# Nanobody substitutions against a phage head morphogenesis domain protein

The target was the phage head morphogenesis domain-containing protein from Parvibium lacunae.

Target sequence: MINGISQSKAICQPKSMGIGLLDSQSKSIPTFNLFETEPWLLDVAKKAINNFHIPWHCDDALIAETKKEAIRCLAAGVRSKSFLNELVPKVFKTKRDATHGIAKITSCGHEAINLYRLAEIGEKRFVWRYCELLCDFPEHSKLDGKEFSLNKGHKGEFPSSRYGCRCRGSIRMPT

Starting nanobody, numbered sequentially along the chain: DVQLQASGGGSVQAGGSLRLSCVASQNLDDFAGVGWYRQVPGSQRERVALISDSSIAYAGSVEGRFTISRDNAKNSIYLQMNNLKPEDSAVYYCRAEFFGSYWGQGTQVTVSS

The two are predicted to dock like this:
Amino acid sequence: MINGISQSKAICQPKSMGIGLLDSQSKSIPTFNLFETEPWLLDVAKKAINNFHIPWHCDDALIAETKKEAIRCLAAGVRSKSFLNELVPKVFKTKRDATHGIAKITSCGHEAINLYRLAEIGEKRFVWRYCELLCDFPEHSKLDGKEFSLNKGHKGEFPSSRYGCRCRGSIRMPT
Amino acid sequence: DVQLQASGGGSVQAGGSLRLSCVASQNLDDFAGVGWYRQVPGSQRERVALISDSSIAYAGSVEGRFTISRDNAKNSIYLQMNNLKPEDSAVYYCRAEFFGSYWGQGTQVTVSS
Repeated sequence: MINGISQSKAICQPKSMGIGLLDSQSKSIPTFNLFETEPWLLDVAKKAINNFHIPWHCDDALIAETKKEAIRCLAAGVRSKSFLNELVPKVFKTKRDATHGIAKITSCGHEAINLYRLAEIGEKRFVWRYCELLCDFPEHSKLDGKEFSLNKGHKGEFPSSRYGCRCRGSIRMPT
Repeated sequence: DVQLQASGGGSVQAGGSLRLSCVASQNLDDFAGVGWYRQVPGSQRERVALISDSSIAYAGSVEGRFTISRDNAKNSIYLQMNNLKPEDSAVYYCRAEFFGSYWGQGTQVTVSS
């Protein structure tokens, strides 16, 4: 097993036409219907992505265009295709790596929406869910299953709030 | 780190008006959304109004009577409440959101017939 890739994407983020929020115990909602009925959630995702620090070695114009593409993909529930040519070979060696790079950006937007909705339904705390196969930060494994307040997170950090983190916040689910 | 201070509550007769204010400790553009919620003891908290960059939404029970606004120069969020009804009596809380959820202390609104 090269990396234990038992397809953490299926475990952490079962892809839907909607937000792509993971639902091992959460509730998936189709993204395009969600933004029609709750359009402010797209503003939540946009704010998160537009303020996101992306540590690529490239010019700011390419970063800005990539953020636009990530927002488009999130809003429409699609993956980037022809835009990957703007990133390969300039930022990434392969289209697969470029796809994963954009997914780290959309993950930020998805999690911002998720945390917004947890607070909306009255939760004051969340459970940190570590995604071993997708998250770039192995130290987040120590946070897995622990509760944090929705106003403080873990020392000011939240799941997916740092580029490369693919962790999620959830309600306290039956374990 | 983020502080919200709500004020402007009080007692008023039915049909009256009140204006709630909420001052944030930082620029409102740092948040993805801001809003007002209310809670009657023994009930769940209810969203009253919210404002984001491109959207404003109201609870159906207050639509046409309440107006949310913001003033970025003053880091302030407002709720203008007109034609108040006894059913509007509650503690009103302001909220700001950007990954973290931040809540004001609340301000009591009491509407008597």

Every structure and effect on binding described here was computed, not measured.

## The face around target Trp40, Asp43 and Tyr116

In step 1, introducing G33V was predicted to raise binding to the target. Gly33, in the binder's CDR1, had made no stable contact, whereas valine packed against target Trp40 and Tyr116, probably filling space beside these aromatic rings. Binder Tyr37 and Tyr102 also gained hydrogen bonds, to target Tyr116 and the Asn151 backbone respectively, although binder Ser55 eased away from Trp40. Val33 was kept.

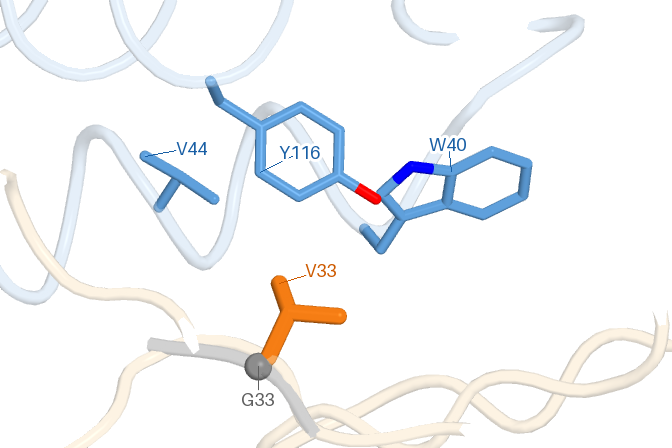
G33V beside target Trp40, Val44 and Tyr116, with the old side chain gray, the new one orange and target residues blue. Throughout, dashed lines are the polar contacts of just the one model drawn; the text counts only contacts that most of the models share.

In step 2, the S54K/S55T/F99V variant's predicted hold on the target was much weaker. In CDR2, Lys54 kept a backbone hydrogen bond to target Asp43 but lost the one from serine's hydroxyl, while Thr55 gained contacts with Trp40 and Asp43. In CDR3, Phe99 had filled a pocket formed by target Ala48, Cys108, Ala112, Leu115, Phe158 and Ser161, and valine reached only Phe158. Underfilling that pocket was a plausible cause, though it was not tested alone.

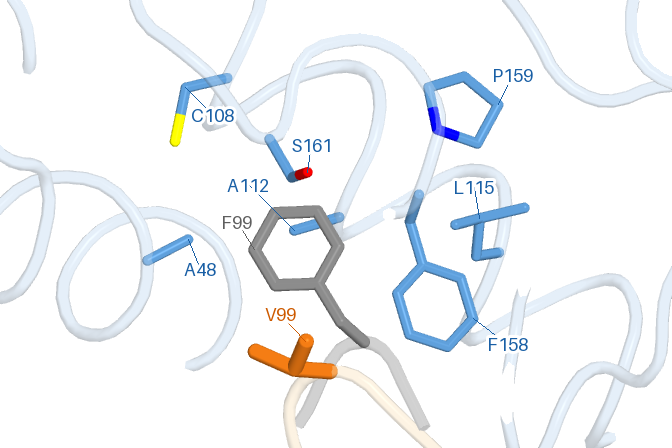
F99V with target Ala48, Cys108, Ala112, Leu115, Phe158, Pro159 and Ser161.

In step 3, the G100A variant's computed binding paralleled the best design so far. Gly100 in CDR3 had only grazed the target, and alanine's methyl group settled against target Asn151 and Phe158. Meanwhile, binder Arg47 gained a salt bridge to target Glu38, and binder Arg95 lost one to Glu120. With no net benefit, the substitution was set aside.

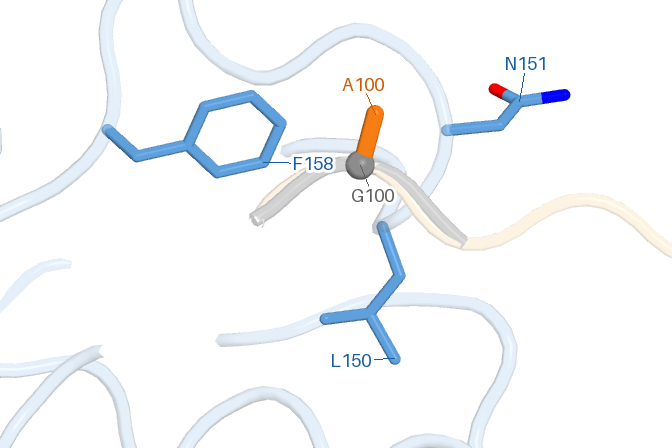
G100A beside target Leu150, Asn151 and Phe158.

In step 4, introducing S54E/F98Y was predicted to lower binding sharply. Glu54 formed a salt bridge with target Lys46, but gave up serine's hydrogen bonds to Asp43 and brought a like charge close to it. Tyr98 in CDR3 lay against target Lys47 and Ala48, just as phenylalanine had. The contacts therefore pointed more toward position 54, without clearing the tyrosine.

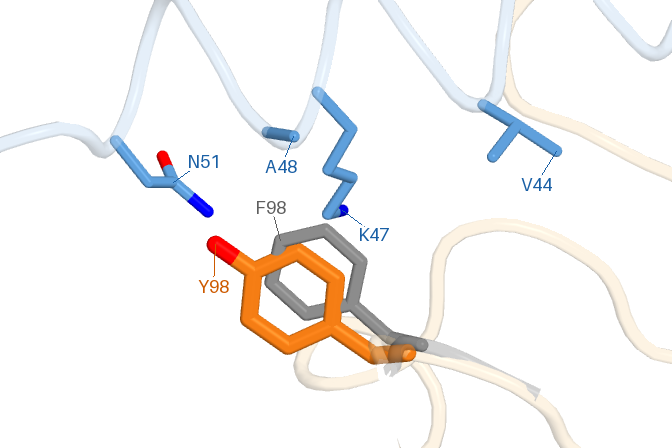
F98Y with target Val44, Lys47, Ala48 and Asn51.

In step 5, the D53V/S55V variant's modelled hold on the target was stronger. Both CDR2 residues had been on the fringe of the interface. Val53 now made a backbone hydrogen bond to target Asp43, and Val55 packed on Pro39 and Trp40, although binder Val33 lost its Trp40 contact. Valine seemed a natural partner for those nonpolar rings, but the gain belonged to the pair, and both were carried forward.

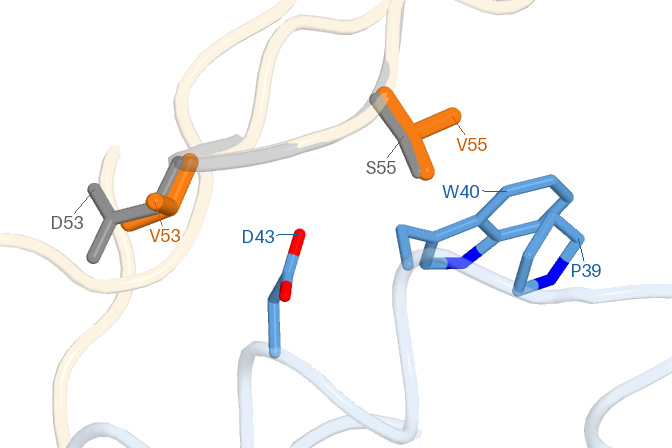
S55V and D53V beside target Pro39, Trp40 and Asp43.

## The loops facing target Lys47, Asp43 and Asn151

In step 6, the D29N/D30G/G100A variant's predicted binding fell far short of the best design so far. In CDR1, the backbone of Asp29 had hydrogen-bonded to target Lys47, which Asp30 only brushed. The variant could not be placed reliably on the target, leaving no new contacts to read. Since G100A had been tolerated earlier, suspicion fell on the CDR1 changes.

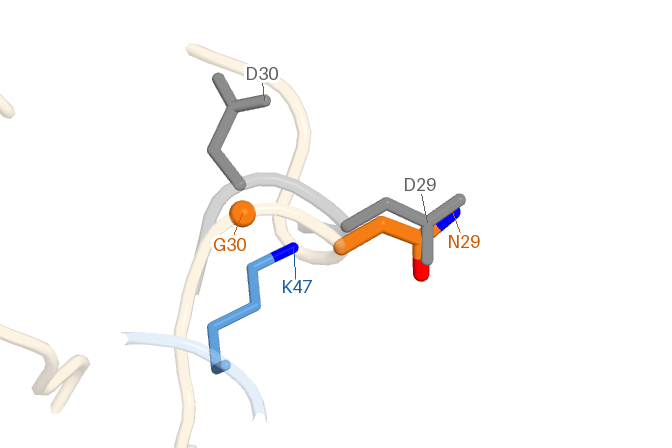
D29N and D30G near target Lys47, with the variant laid onto the earlier design's pose.

In step 7, introducing S52D/E97D was expected to lower binding greatly, and no dependable binding arrangement emerged. Ser52 in CDR2 had packed on target Trp40 and hydrogen-bonded to Asp43, so an aspartate there may have replaced a hydrogen-bond donor with a repelling charge. Shortening Glu97 in CDR3 could also have weakened its packing on target Tyr116.

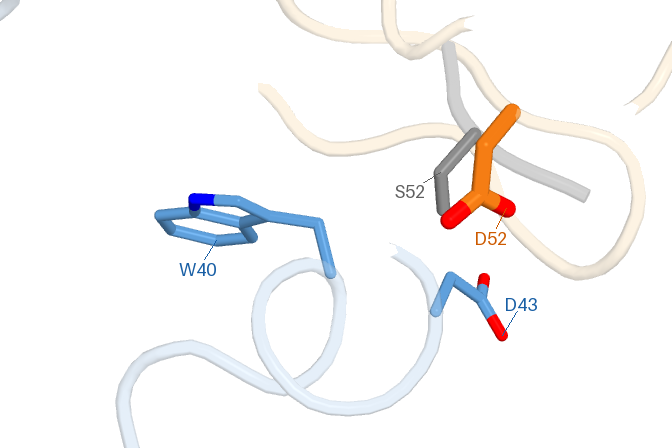
S52D near target Trp40 and Asp43, with the variant laid onto the earlier design's pose.

In step 8, the F99I/Y102P variant's computed hold on the target was far weaker, and its position was uncertain. Isoleucine is hydrophobic but lacks the flat ring with which Phe99 had filled its pocket. Tyr102 had packed on target Asn151 and hydrogen-bonded to its backbone, whereas proline has no hydrogen-bond donor and restricts the chain. Either change could have unsettled CDR3.

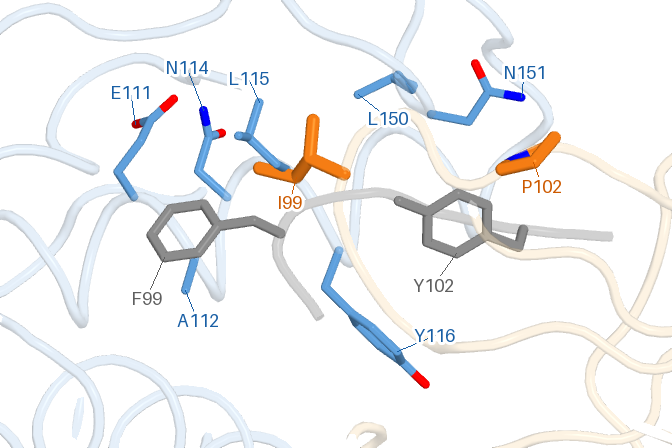
F99I and Y102P, laid onto the earlier design's pose, with target Glu111, Ala112, Asn114, Leu115, Tyr116, Leu150 and Asn151.

In step 9, the D30G variant's predicted binding badly underperformed the best design so far. The binder shifted, and position 30 went from skimming target Lys47 to skimming Ile29 and Leu34. Binder Arg47 lost its salt bridge to target Glu120, Arg95 its packing on Glu120, and Phe99 its contact with Leu115. Aspartate's own faint contact could not explain this, so glycine may have loosened CDR1. This substitution alone could have accounted for step 6.

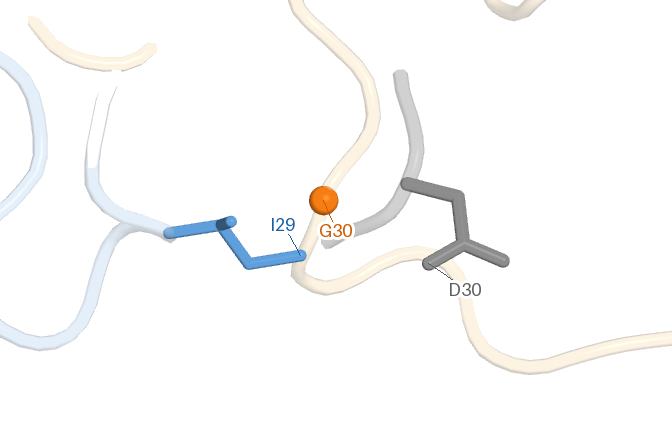
D30G near target Ile29, with the old binder laid onto the new pose.

In step 10, introducing G100T was predicted to lower binding steeply. Threonine packed on target Asn151, and binder Val33 regained Trp40, but the neighbors in CDR3 suffered. Ser101 and Tyr102 lost their hydrogen bonds to the backbones of target Leu150 and Asn151, and Phe99 lost contact with Cys108. A site that had accepted alanine apparently could not take a larger, branched side chain without displacing the loop.

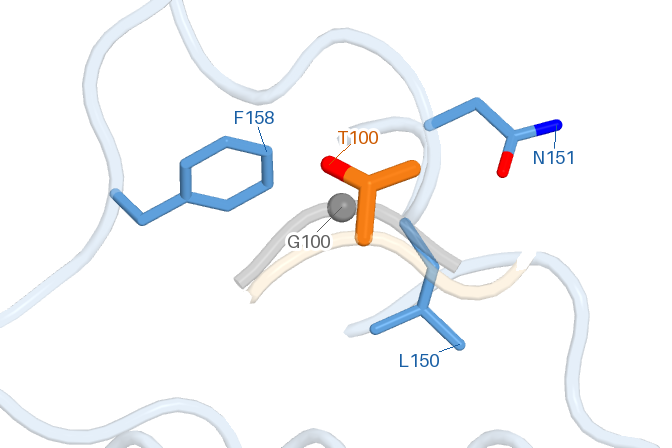
G100T beside target Leu150, Asn151 and Phe158.

## CDR2 and CDR3 along the target's helices

In step 11, the L50N/R95G/S101T variant's modelled hold on the target was much weaker, with no trustworthy placement. Leu50 in CDR2 had covered target Trp40, a job less suited to polar asparagine. Arg95 in CDR3 had packed on target Tyr116 and Glu120 and hydrogen-bonded to the Tyr116 backbone, all through a side chain that glycine lacks. Ser101 had bonded to target Leu150 through its backbone, which threonine might in principle have preserved.

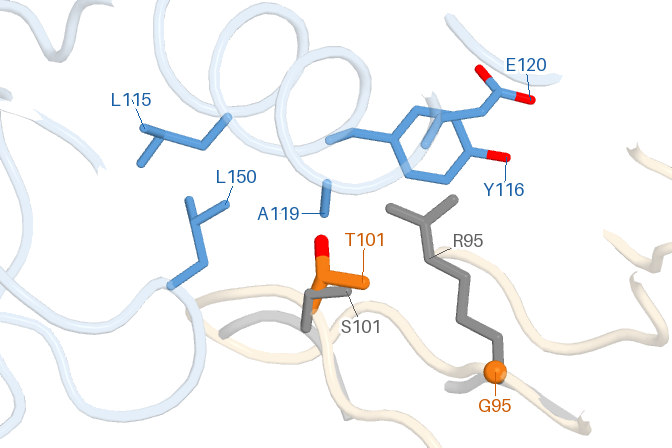
S101T and R95G, laid onto the earlier design's pose, with target Leu115, Tyr116, Ala119, Glu120 and Leu150.

In step 12, the F98G variant's computed binding trailed the best design so far by a wide margin. Phe98 had rested on target Lys47, Ala48 and Asn51, and glycine made no lasting contact. The effect spread to CDR2, where Ser52 and Val55 lost their packing on target Trp40 and Val53 lost its bond to Asp43. The ring thus appeared to help seat the whole binder.

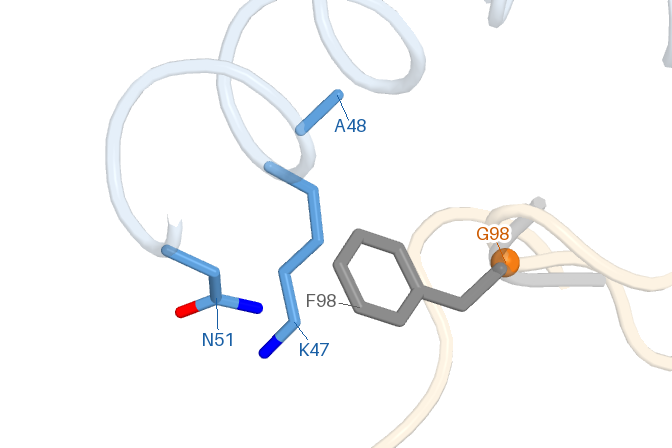
F98G with target Lys47, Ala48 and Asn51.

In step 13, introducing A57K/S101A was predicted to leave binding intact. Lys57 in CDR2 packed on target Trp40 as alanine had, presumably through its hydrocarbon stem. Ala101 kept the backbone-to-backbone hydrogen bond with target Leu150, which did not need serine's hydroxyl. Neither substitution was adopted.

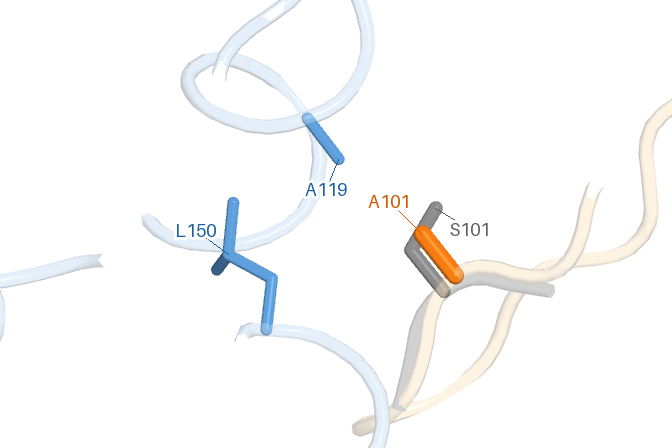
S101A beside target Ala119 and Leu150.

In step 14, the R95Y/F99Y/Y102H variant's predicted hold on the target was far weaker, and the binder moved. Tyr95 still packed on target Tyr116, but lost arginine's hydrogen bond and its contact with Glu120. Tyr99 stayed in the pocket and hydrogen-bonded to the backbone of target Cys108, yet no longer packed on Leu115. His102 scarcely reached target Asn151. The new bond evidently did not offset the combined losses.

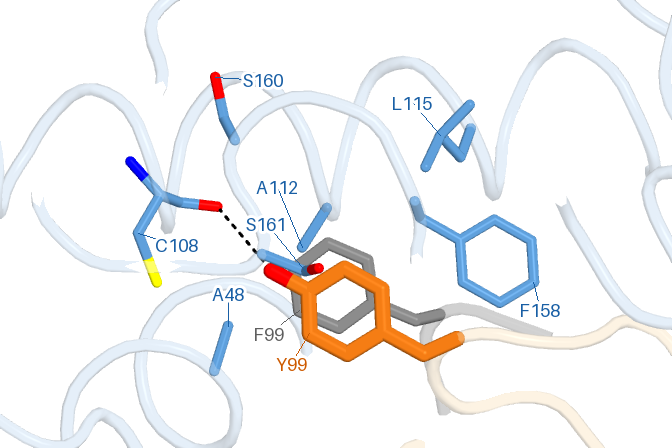
F99Y with target Ala48, Cys108, Ala112, Leu115, Phe158, Ser160 and Ser161.

In step 15, the L50I/S52Y variant's expected binding was far below that of the best design so far, and no convincing complex was obtained. Ser52 had fitted closely against target Trp40 and Asp43, where tyrosine was probably too bulky. Isoleucine branches nearer the backbone than leucine, so it may also have met Trp40 less well at position 50.

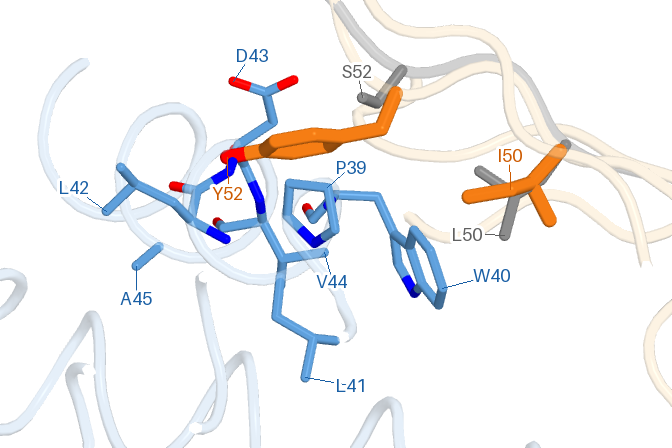
S52Y and L50I, laid onto the earlier design's pose, with target residues Pro39 through Ala45.

In step 16, introducing R95Y/Y102W was predicted to lower binding markedly. The binder shifted, and neither new ring found a stable contact, whereas Arg95 had engaged target Tyr116 and Glu120 and Tyr102 had held Asn151. Binder Val33, Ser52 and Val53 also lost contacts, with target Tyr116, Trp40 and Asp43 respectively. Aromatic bulk seemed a poor replacement for specific polar interactions.

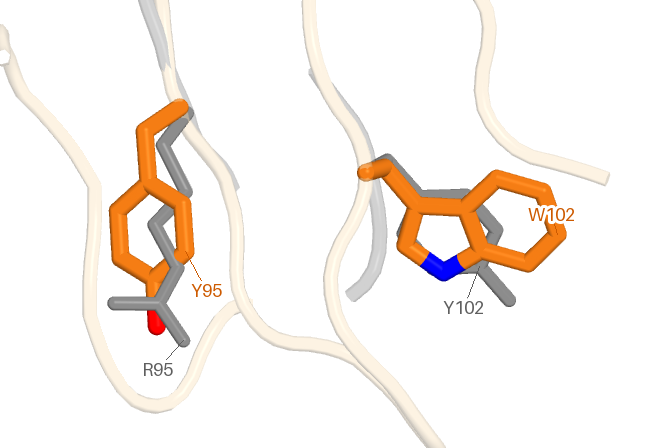
R95Y and Y102W, with the old binder laid onto the new pose and no target residue near enough to draw.

## Contacts with target Lys47, Asp43 and Phe158

In step 17, the D29N/V53D/G100A variant's modelled hold on the target was stronger. Asn29 kept the backbone hydrogen bond to target Lys47, and the restored Asp53 kept the one to Asp43, which therefore did not require valine. Ala100 added packing on target Asn151 and Phe158. That was the only visible gain, but G100A alone had been neutral in step 3, so the contacts did not fully explain the result. All three substitutions were kept.

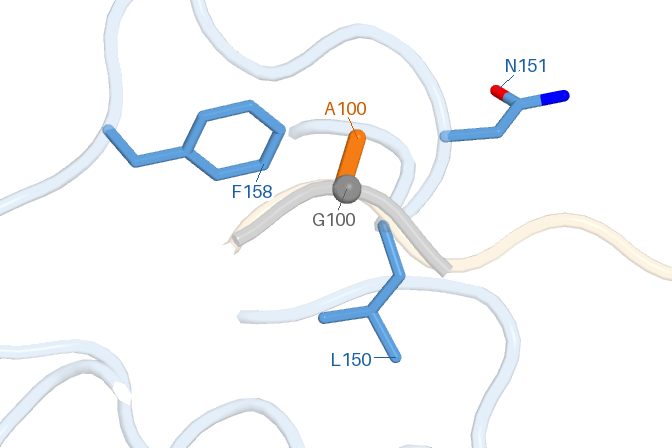
G100A with target Leu150, Asn151 and Phe158.

## The interface as a whole

The best design overall carried D29N/G33V/S55V/G100A. It was predicted to bind far better than the starting nanobody, with a confidently modelled interface.

Final sequence: DVQLQASGGGSVQAGGSLRLSCVASQNLNDFAVVGWYRQVPGSQRERVALISDSVIAYAGSVEGRFTISRDNAKNSIYLQMNNLKPEDSAVYYCRAEFFASYWGQGTQVTVSS

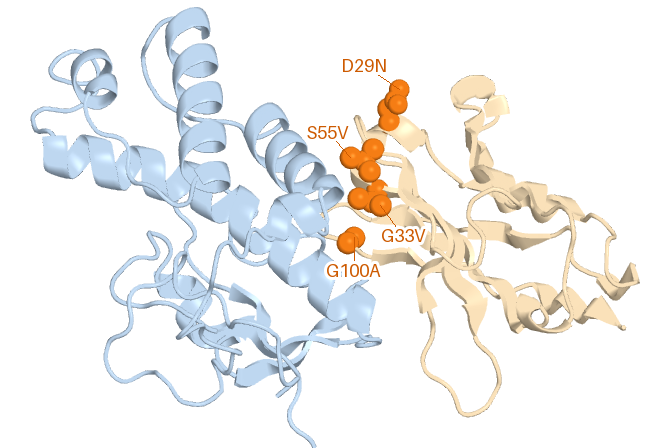
The whole final complex, with the target pale blue, the binder pale orange and side chains that differ from the start as orange spheres.

The predictions favored small nonpolar additions around a preserved core. Binder Val33 against target Tyr116 was the only gain traced to a single substitution, while Val55 on Pro39 and Trp40 and Ala100 on Asn151 and Phe158 arrived in successful combinations.

In that core, the models favored phenylalanine at binder position 98, over target Lys47 and Ala48, and at 99, in the pocket between Ala48, Leu115 and Phe158. Target Trp40 was covered by binder Leu50, and Asp43 was met by the small hydroxyl side chains of Ser52 and Ser54. Binder Arg95, with framework Tyr37 and Arg47, engaged the patch formed by target Tyr116 and Glu120, while Tyr102 held Asn151. Much of this evidence came from combined substitutions, and the framework residues were never varied. Binder positions 29, 53 and 101 bonded through the backbone and, like 57, allowed some variation.

The predictions argued most directly against glycine at binder positions 30 and 98 and threonine at 100. With less certainty, they also argued against charged or bulky side chains at 52 and 54, a smaller residue at 99, and replacing Arg95 or Tyr102.